Designing a minibinder against the DNA repair protein RecO

The target was the DNA repair protein RecO from Negativicutes.

Target sequence: MAQYQTEAILVATRDWGEADKMVTLFSREYGKITAFANGARRPKSPLAGGMQLFTHLDVRLAAGKNYDSVKQCEIKHSFRHVQEDFNCMAYGTFIAELVAELCPERQPEPQVFDLLVEVLIVLSLRNPRMVALAWAWQLLFIMGYYPQFKECVSCGQVLTLPGYFSLTSGGCVCTTCDHNDLLEVSDKIYNFITCLLHIDWKNPVEFTVSGTVLMQTEKILMEYLTHCLDKPLKSMNFIKQVSGVMQSGT

Starting binder: MVISYLYLNGTVEETKRYIREELGMEPDEELVRRYMKFYRKYGGRDDFFFNKPFTLEQMVEAYE

Co-folded model of the target and the binder:
């Protein structure tokens, strides 16, 4: 049974039986890894502290047939203050869910890993709603899902704003093409997305956004993510249970 | 995104349920009510500062 060591962030966890966890690790060297953490639910287990959501750790794994096994971990950053604030926890959960859903199993993405570390550092220091939104747009860009905003996806002409976002085409349609029922992308929305893409996480410049632009940008993102994943995010299901507003396109 | 939606449009009990069931945390009802009050009072303005710490105390100081 081959053992290996890697730097990773825990992006998902699920209880397994009485004493164990199944974890999803995002490894810098090996990409997304599904692993079994034996005894991790026991309080005195050496794995208990490290097998927590968002933990940045060095981990030793044994390669397995269907999934690997966690043998040892050493915590680099616990990000415990994220877990103690339910606003940070809510947005951190979203941040981790996007890695779990958009990153392929066993495909290394060192740029995404390094970005995730930076994002987790600033999550409790800045506005977590804005941090999560910037993370999501940057991740879409890195993973090749960034929408076409430069040219009309229907006719190919250079796009002048406002455009109209087509989920199925992954970009904007111009005003002269059929754009019924498409979400409007104003120049304010486009400029905001561009700002989010260019955030320097080590030295972020202060900026503000109106609630209207923020909410419209979030709506575009969430609908596009649902389309890209061909399923809603886990967090979106909760909104549907208590209302239905997000589904109806309000 | 979910938690900000609940602050604006949900009930205290729905927000507490989200925190407990989806986040696995014990909700602080007083804090939930303070966030709901803040978002409903100031949500239309939504001067959301990227570089400013996102804590209720700091937001109250900035808006008072």
């Amino acid at each position: 049974m081959a053992q290996y060591q890697t730097e990773a962030i825990l992006v998902a966890t699920r209880d397994w039986g009485e004493a164990d966890k199944m974890v999803t690790l995002f490894s810098r060297e090996y990409g997304k890894i599904t692993a079994f953490a034996n005894g991790a639910r026991r309080p005195k287990s050496p794995l208990a502290g490290g097998m927590q959501l968002f933990t940045h750790l060095d981990v030793r794994l044994a390669a397995g047939k269907n999934y690997d096994s966690v043998k040892q971990c050493e915590i680099k950053h616990s990000f415990r203050h994220v877990q103690e604030d339910f606003n940070c926890m809510a947005y951190g959960t979203f941040i981790a869910e996007l890695v779990a859903e958009l990153c392929p199993e066993r495909q290394p993405e060192p740029q995404v890993f390094d970005l995730l570390v930076e994002v987790l550092i600033v999550l409790s220091l800045r506005n977590p709603r804005m941090v999560a939104l910037a993370w999501a747009w940057q991740l879409l860009f890195i993973m090749g899902y960034y929408p076409q905003f430069k040219e009309c996806v229907s006719c190919g002409q250079v796009l002048t704003l406002p455009g109209y976002f087509s989920l199925t085409s992954g970009g904007c349609v111009c005003t002269t093409c059929d754009h019924n029922d498409l979400l409007e992308v104003s120049d304010k929305i486009y400029n905001f997305i561009t700002c989010l893409l260019h955030i320097d996480w080590k030295n972020p410049v202060e900026f503000t956004v109106s609630g209207t632009v923020l909410m419209q940008t979030e709506k575009i993102l969430m609908e596009y993510l649902t389309h890209c994943l061909d399923k809603p995010l886990k967090s979106m299901n909760f909104i549907k249970q208590v209302s239905g507003v997000m589904q109806s396109g309000t | 995104m979910v938690i900000s939606y609940l602050y604006l449009n949900g009930t205290v009990e729905e927000t507490k349920r989200y925190i407990r069931e989806e986040l696995g945390m014990e909700p602080d009802e007083e804090l939930v009510r303070r966030y709901m009050k803040f978002y409903r009072k100031y949500g239309g303005r939504d001067d959301f500062f990227f570089n400013k710490p996102f804590t209720l105390e700091q937001m109250v100081e900035a808006y008072e």

All structures and binding effects described here are computed predictions that only experiments could confirm.

The first variant changed binder Phe50 to Ala, and predicted affinity fell sharply. In the starting design, which served as the template, this strand residue rested its ring against a hydrophobic patch formed by target Met130, Val131, Ile199, Trp201, Pro204 and Phe207, while its backbone hydrogen bonded to that of Phe207. With alanine, the binder could not be placed reliably on the target. Alanine can make the same backbone bond, so the likely cause was the loss of the ring, whose nonpolar surface a methyl group cannot replace. Phe50 was kept.

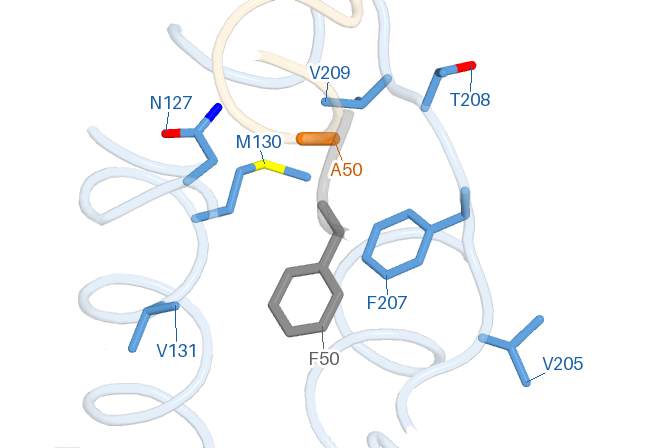
Phe50 to Ala, overlaid on the template's pose, with the old side chain gray, the new one orange and target residues, including Met130, Val131 and Phe207, blue. In every panel, a dashed line is a polar contact in that particular model; the text follows the consensus of the predictions, so the two can differ.

Changing binder Tyr18 to Leu together with Glu22 to Pro was expected to hurt binding greatly. Both positions lay in the second helix, where Tyr18 had touched target Ala90 and Phe238, and Glu22 had also leaned on Phe238. The variant had no dependable binding arrangement. Leucine has less reach than tyrosine, and proline lacks the amide hydrogen that a helix needs, so either mutation could have been responsible. Neither was retained.

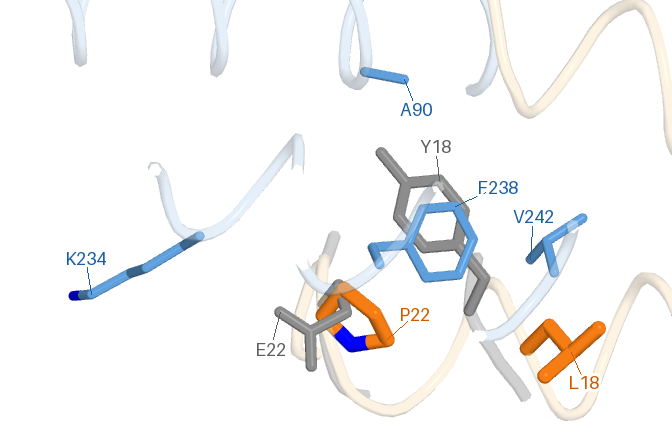
Tyr18 to Leu and Glu22 to Pro, with target Ala90, Lys234, Phe238 and Val242.

With binder Thr15 to Val, Asn51 to Asp and Lys52 to Phe, predicted affinity rose substantially. The loop lysine had only grazed target Leu125, Arg126 and Asn127. Phenylalanine instead lay against target Arg126, Met130, Val131, Ile199, Pro204 and Phe207, and made backbone hydrogen bonds with Asn127 and Phe207. The binder shifted as this ring took up much of the hydrophobic patch: its Phe50 left target Met130, and its Phe48 traded contact with target Leu214 for a backbone bond to Gly211.

On the binder's strand, Asp51 gave up the asparagine's hydrogen bonds to the backbone of target Pro204 and Val205, and sat against target Thr208, near the like charge of Glu206. Binder position 15, in the second helix, made no consistent contact before or after. Phe52 was therefore the most plausible source of the gain, though it was not tested alone. All three mutations entered the template.

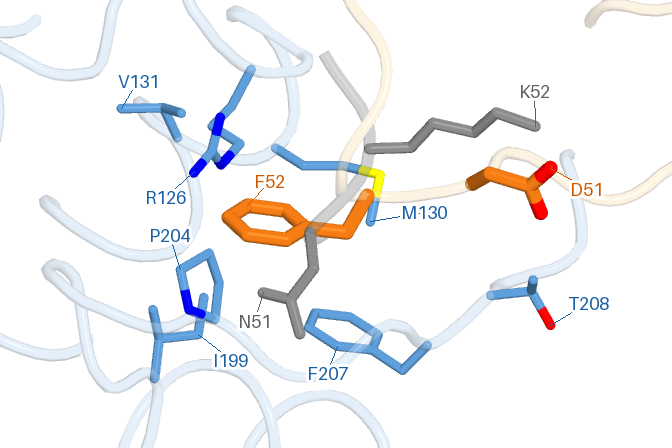
Lys52 to Phe and Asn51 to Asp, with the earlier binder overlaid on the variant's pose, near target Arg126, Met130, Val131, Phe207 and Thr208.

The next variant combined binder Tyr5 to Thr, Tyr18 to Met and Asp46 to Thr, and its predicted affinity fell far below the template's. Tyr5, in the first helix, had contacted target Ile239; Tyr18 had spanned target Ala90 and Phe238; and the loop residue Asp46 had touched and hydrogen bonded to target Thr212. No convincing complex emerged. Flexible methionine may have been a poor substitute for a flat ring, and branched threonine is less suited to a helix, but the effects could not be separated. The template stayed as it was.

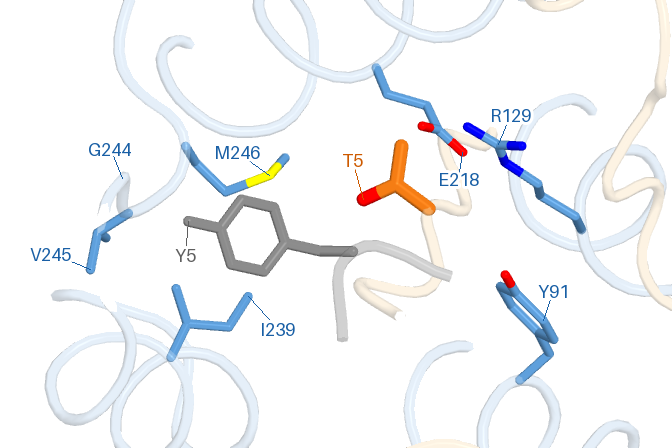
Tyr5 to Thr, overlaid on the template's pose, with target residues including Tyr91, Arg129, Glu218 and Ile239.

Binder Tyr35 to Ala, made alone, caused a large fall in predicted affinity. This tyrosine in the third helix had rested on target Phe86, and without it the binder's position became uncertain. The ring probably helped to enclose that phenylalanine, and it may also have supported the packing of the binder's own helices. Alanine would be too small for either role. Tyr35 remained in the template.

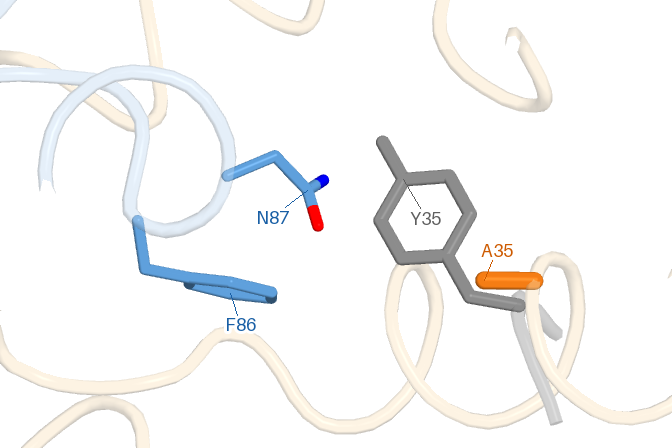
Tyr35 to Ala, overlaid on the template's pose, beside target Phe86 and Asn87.

Together, binder Tyr18 to Asp, Leu23 to Arg and Tyr35 to Phe were expected to hurt severely. Leu23, in the second helix, had nestled against target Phe86, Met89 and Ala90, sharing a nonpolar surface with the binder's Tyr18 and Tyr35. The variant could not be modelled on the target with confidence. Burying a charge without a partner is costly, so aspartate and arginine were likelier causes than phenylalanine, which preserved the ring at position 35. The whole set was discarded.

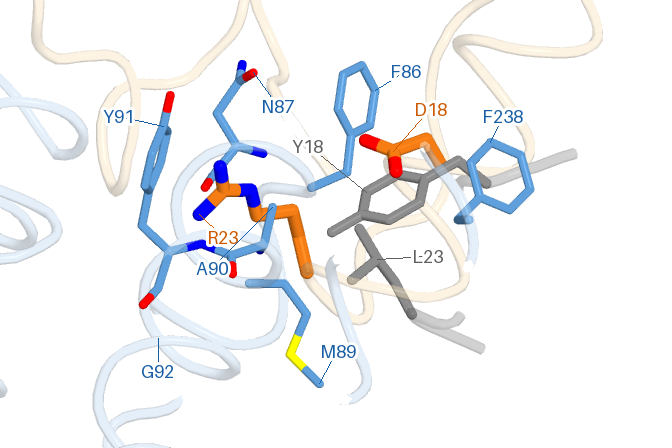
Leu23 to Arg and Tyr18 to Asp, overlaid on the template's pose, near target Phe86, Met89, Ala90 and Phe238.

When binder Tyr5 to Ala was paired with Phe49 to Leu, predicted affinity hardly moved. Alanine only brushed target Ile239 and Val245, while leucine on the strand kept contact with target Thr208 and Ser210 but lost Val209. Neither ring appeared essential, which suggested that losing the Tyr5 ring was not the main problem in the earlier variant containing Tyr5 to Thr. The template was unchanged.

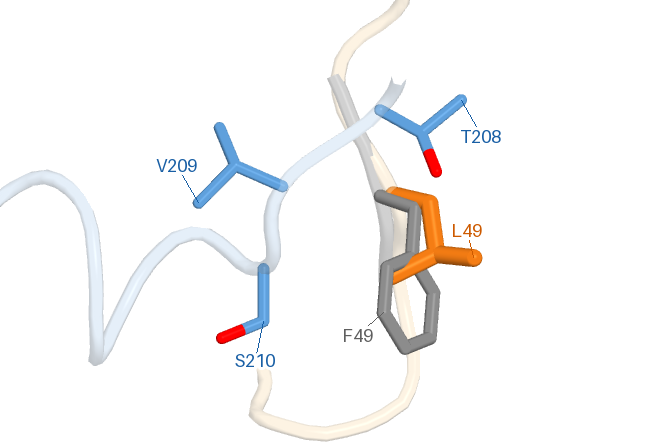
Phe49 to Leu alongside target Thr208, Val209 and Ser210.

The single binder mutation Phe54 to Met was expected to help. This loop position made a backbone hydrogen bond with target Asn127 both before and after, so the contacts did not explain the gain. A slimmer, more flexible side chain may have let the loop settle more comfortably. Met54 was carried forward.

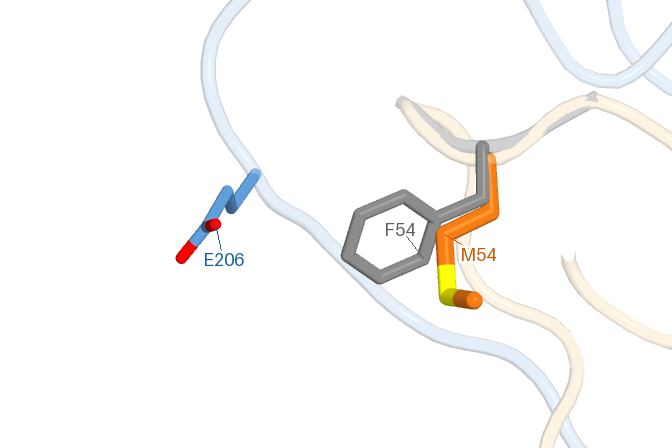
Phe54 to Met, shown with target Glu206.

Binder Asp46 to Ser and Pro53 to Asn came next, and predicted affinity rose. Both were loop positions. Proline had lain against target Glu206, whereas asparagine contacted target Arg126 and hydrogen bonded to the backbone of Val205. Ser46 kept the backbone hydrogen bond to target Thr212 without the aspartate's packing, and the neighbouring binder Arg45 gained a backbone bond with that same threonine. Asparagine can donate hydrogen bonds as proline cannot, and the small serine may have let its loop approach more closely. Either could have contributed, and both joined the template.

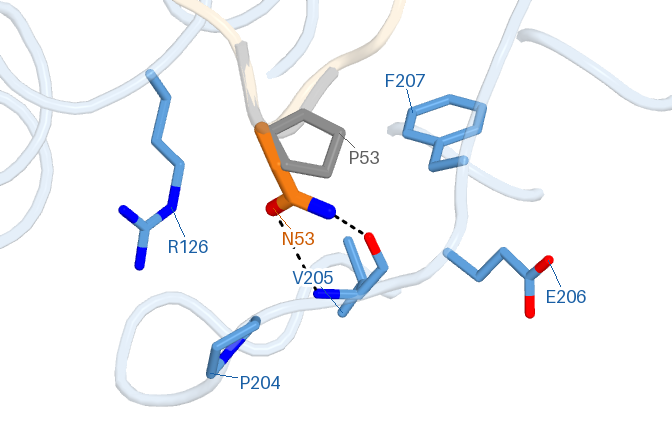
Pro53 to Asn among target Arg126, Pro204, Val205, Glu206 and Phe207.

A variant with binder Tyr7 to Leu, Ser46 to Glu and Phe49 to Glu left predicted affinity about level. In the first helix, position 7 exchanged a hydrogen bond to target Asn87 for nonpolar contact with Phe86. Glu46 scarcely reached the target, while Glu49 kept the contacts along target Thr208, Val209 and Ser210 and added a hydrogen bond to Thr208. Elsewhere, binder Tyr35 gained a hydrogen bond to target Asp85, but other contacts disappeared, including the backbone bond between binder Arg45 and target Gly211. Gains and losses may have cancelled, and the mutations were not adopted.

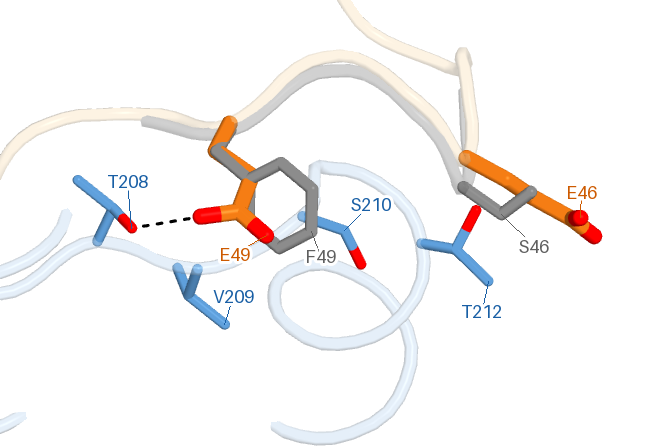
Phe49 to Glu and Ser46 to Glu, with target Thr208, Val209, Ser210 and Thr212.

On its own, binder Phe49 to Leu was expected neither to help nor to hurt. Leucine covered target Thr208, Val209 and Ser210 as phenylalanine had, although binder Arg45 lost its backbone bond with target Thr212. This partly polar stretch of target strand seemed to accept quite different side chains, as a fairly open surface would. The template kept Phe49.

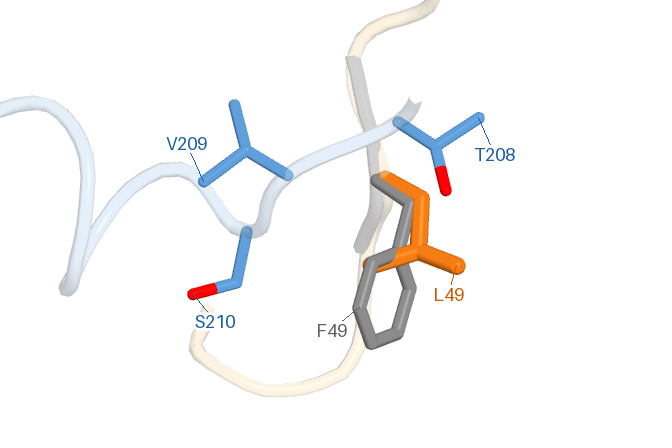
Phe49 to Leu facing target Thr208, Val209 and Ser210.

After the binder mutations Ile3 to Ser, Tyr7 to Met and Tyr18 to Leu, predicted affinity fell steeply. Ile3, in the first helix, had fitted against target Phe86, Ala90 and Tyr91. Serine hydrogen bonded to Tyr91 but no longer reached the others. Met7 lost the bond to target Asn87 and found no lasting contact, and Leu18 held on to target Phe238 but not Ala90. Binder Leu6 also came away from target Phe238. The new polar bond apparently could not make up for this widespread loss of packing, and the variant was set aside.

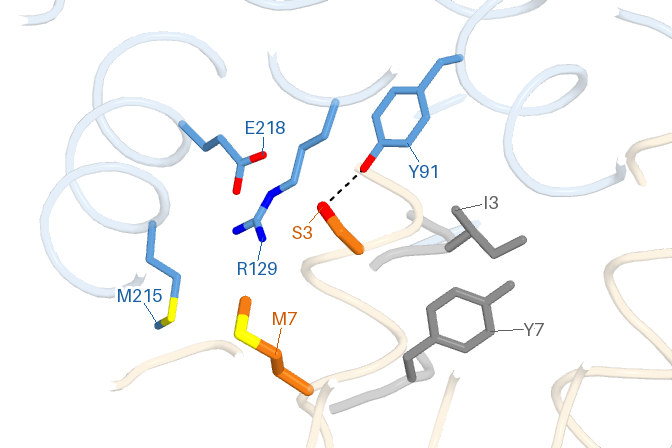
Ile3 to Ser and Tyr7 to Met, with the template overlaid on the variant's pose, near target Tyr91, Arg129, Met215 and Glu218.

Shortening binder Val32 to Ala made little difference to predicted affinity. Valine in the third helix had touched target Phe86, and alanine only skimmed it. The contrast with binder Tyr35 suggested that residues around the same target ring contributed unequally, with Val32 playing a peripheral part. The template retained valine.

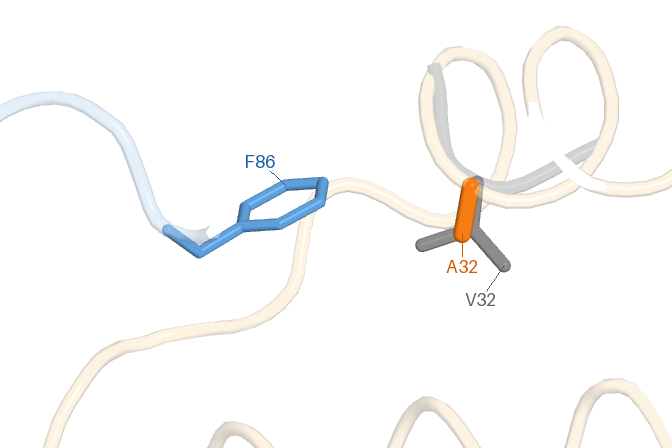
Val32 to Ala next to target Phe86.

The combination of binder Leu6 to Phe, Arg17 to Pro and Tyr18 to Leu was expected to hurt badly. All the original side chains, from the first and second helices, had gathered around target Phe238. Phe6 touched target Ile239 instead, and Pro17 and Leu18 made no stable contact. Uncovering Phe238 probably contributed, and proline may also have distorted the second helix. None of these mutations was kept.

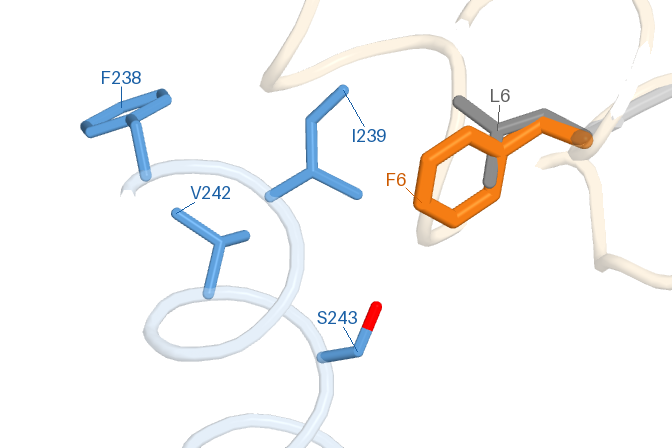
Leu6 to Phe, with target Phe238, Ile239, Val242 and Ser243.

With binder Asp28 to Asn and Tyr39 to Trp, predicted affinity was essentially unchanged. Loop position 28 remained at the fringe of target Phe86, and position 39, in the third helix, still made only glancing contact with target Arg129. Binder Leu56 gained a contact with target Pro128, to no evident benefit. Both mutated positions seemed too marginal for these changes of charge and size to matter, and the template stood.

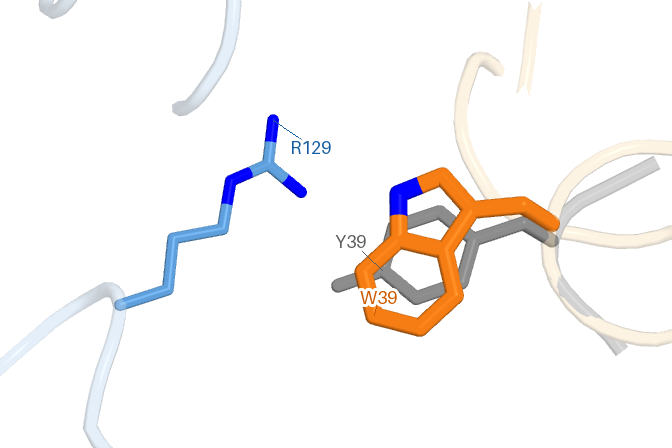
Tyr39 to Trp near target Arg129.

The best design overall carried Thr15 to Val, Asp46 to Ser, Asn51 to Asp, Lys52 to Phe, Pro53 to Asn and Phe54 to Met. Its predicted affinity was far above that of the starting binder, and its interface was modelled with confidence.

Final binder: MVISYLYLNGTVEEVKRYIREELGMEPDEELVRRYMKFYRKYGGRSDFFFDFNMTLEQMVEAYE

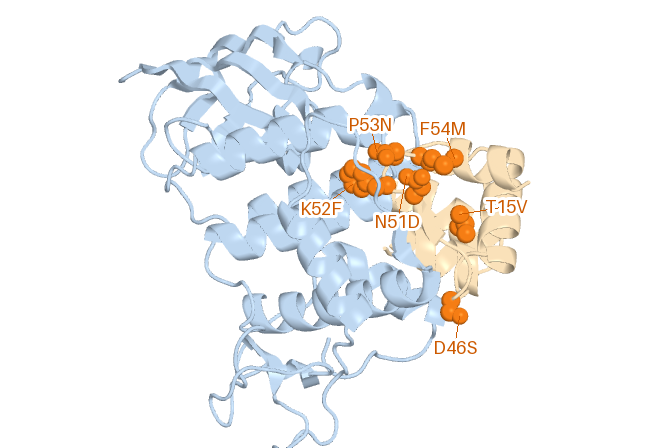
The whole final complex, with the target pale blue, the binder pale orange and the side chains that differ from the start as orange spheres.

For this target, the predictions favored a binder that covered two largely hydrophobic regions. On the target's helical face, binder Ile3, Leu23 and Tyr35 helped to surround target Phe86, while binder Leu6 and Tyr18 met target Phe238. Bulky nonpolar or aromatic side chains appeared to suit these positions. The evidence was most direct for Tyr35. Every variant that replaced Tyr18 also fared much worse, though each carried other mutations.

At the patch around target Met130, Val131, Ile199 and Phe207, the predictions favored an aromatic ring, supplied first by binder Phe50 and later by Phe52. In the final design, Phe50 lay against target Gly211 and Leu214. Hydrogen bonds along the target backbone from Val205 to Thr212 accompanied this packing, and the preferred binder loops had the small polar pair Ser46 and Asn53, along with Met54.

Binder positions 5, 28, 32, 39 and 49 tolerated at least some substitutions with little predicted effect. What the predictions argued against was trimming the anchoring rings to alanine and, less certainly because the mutations came in groups, putting charged or small polar residues against the nonpolar face or proline within the binder's second helix.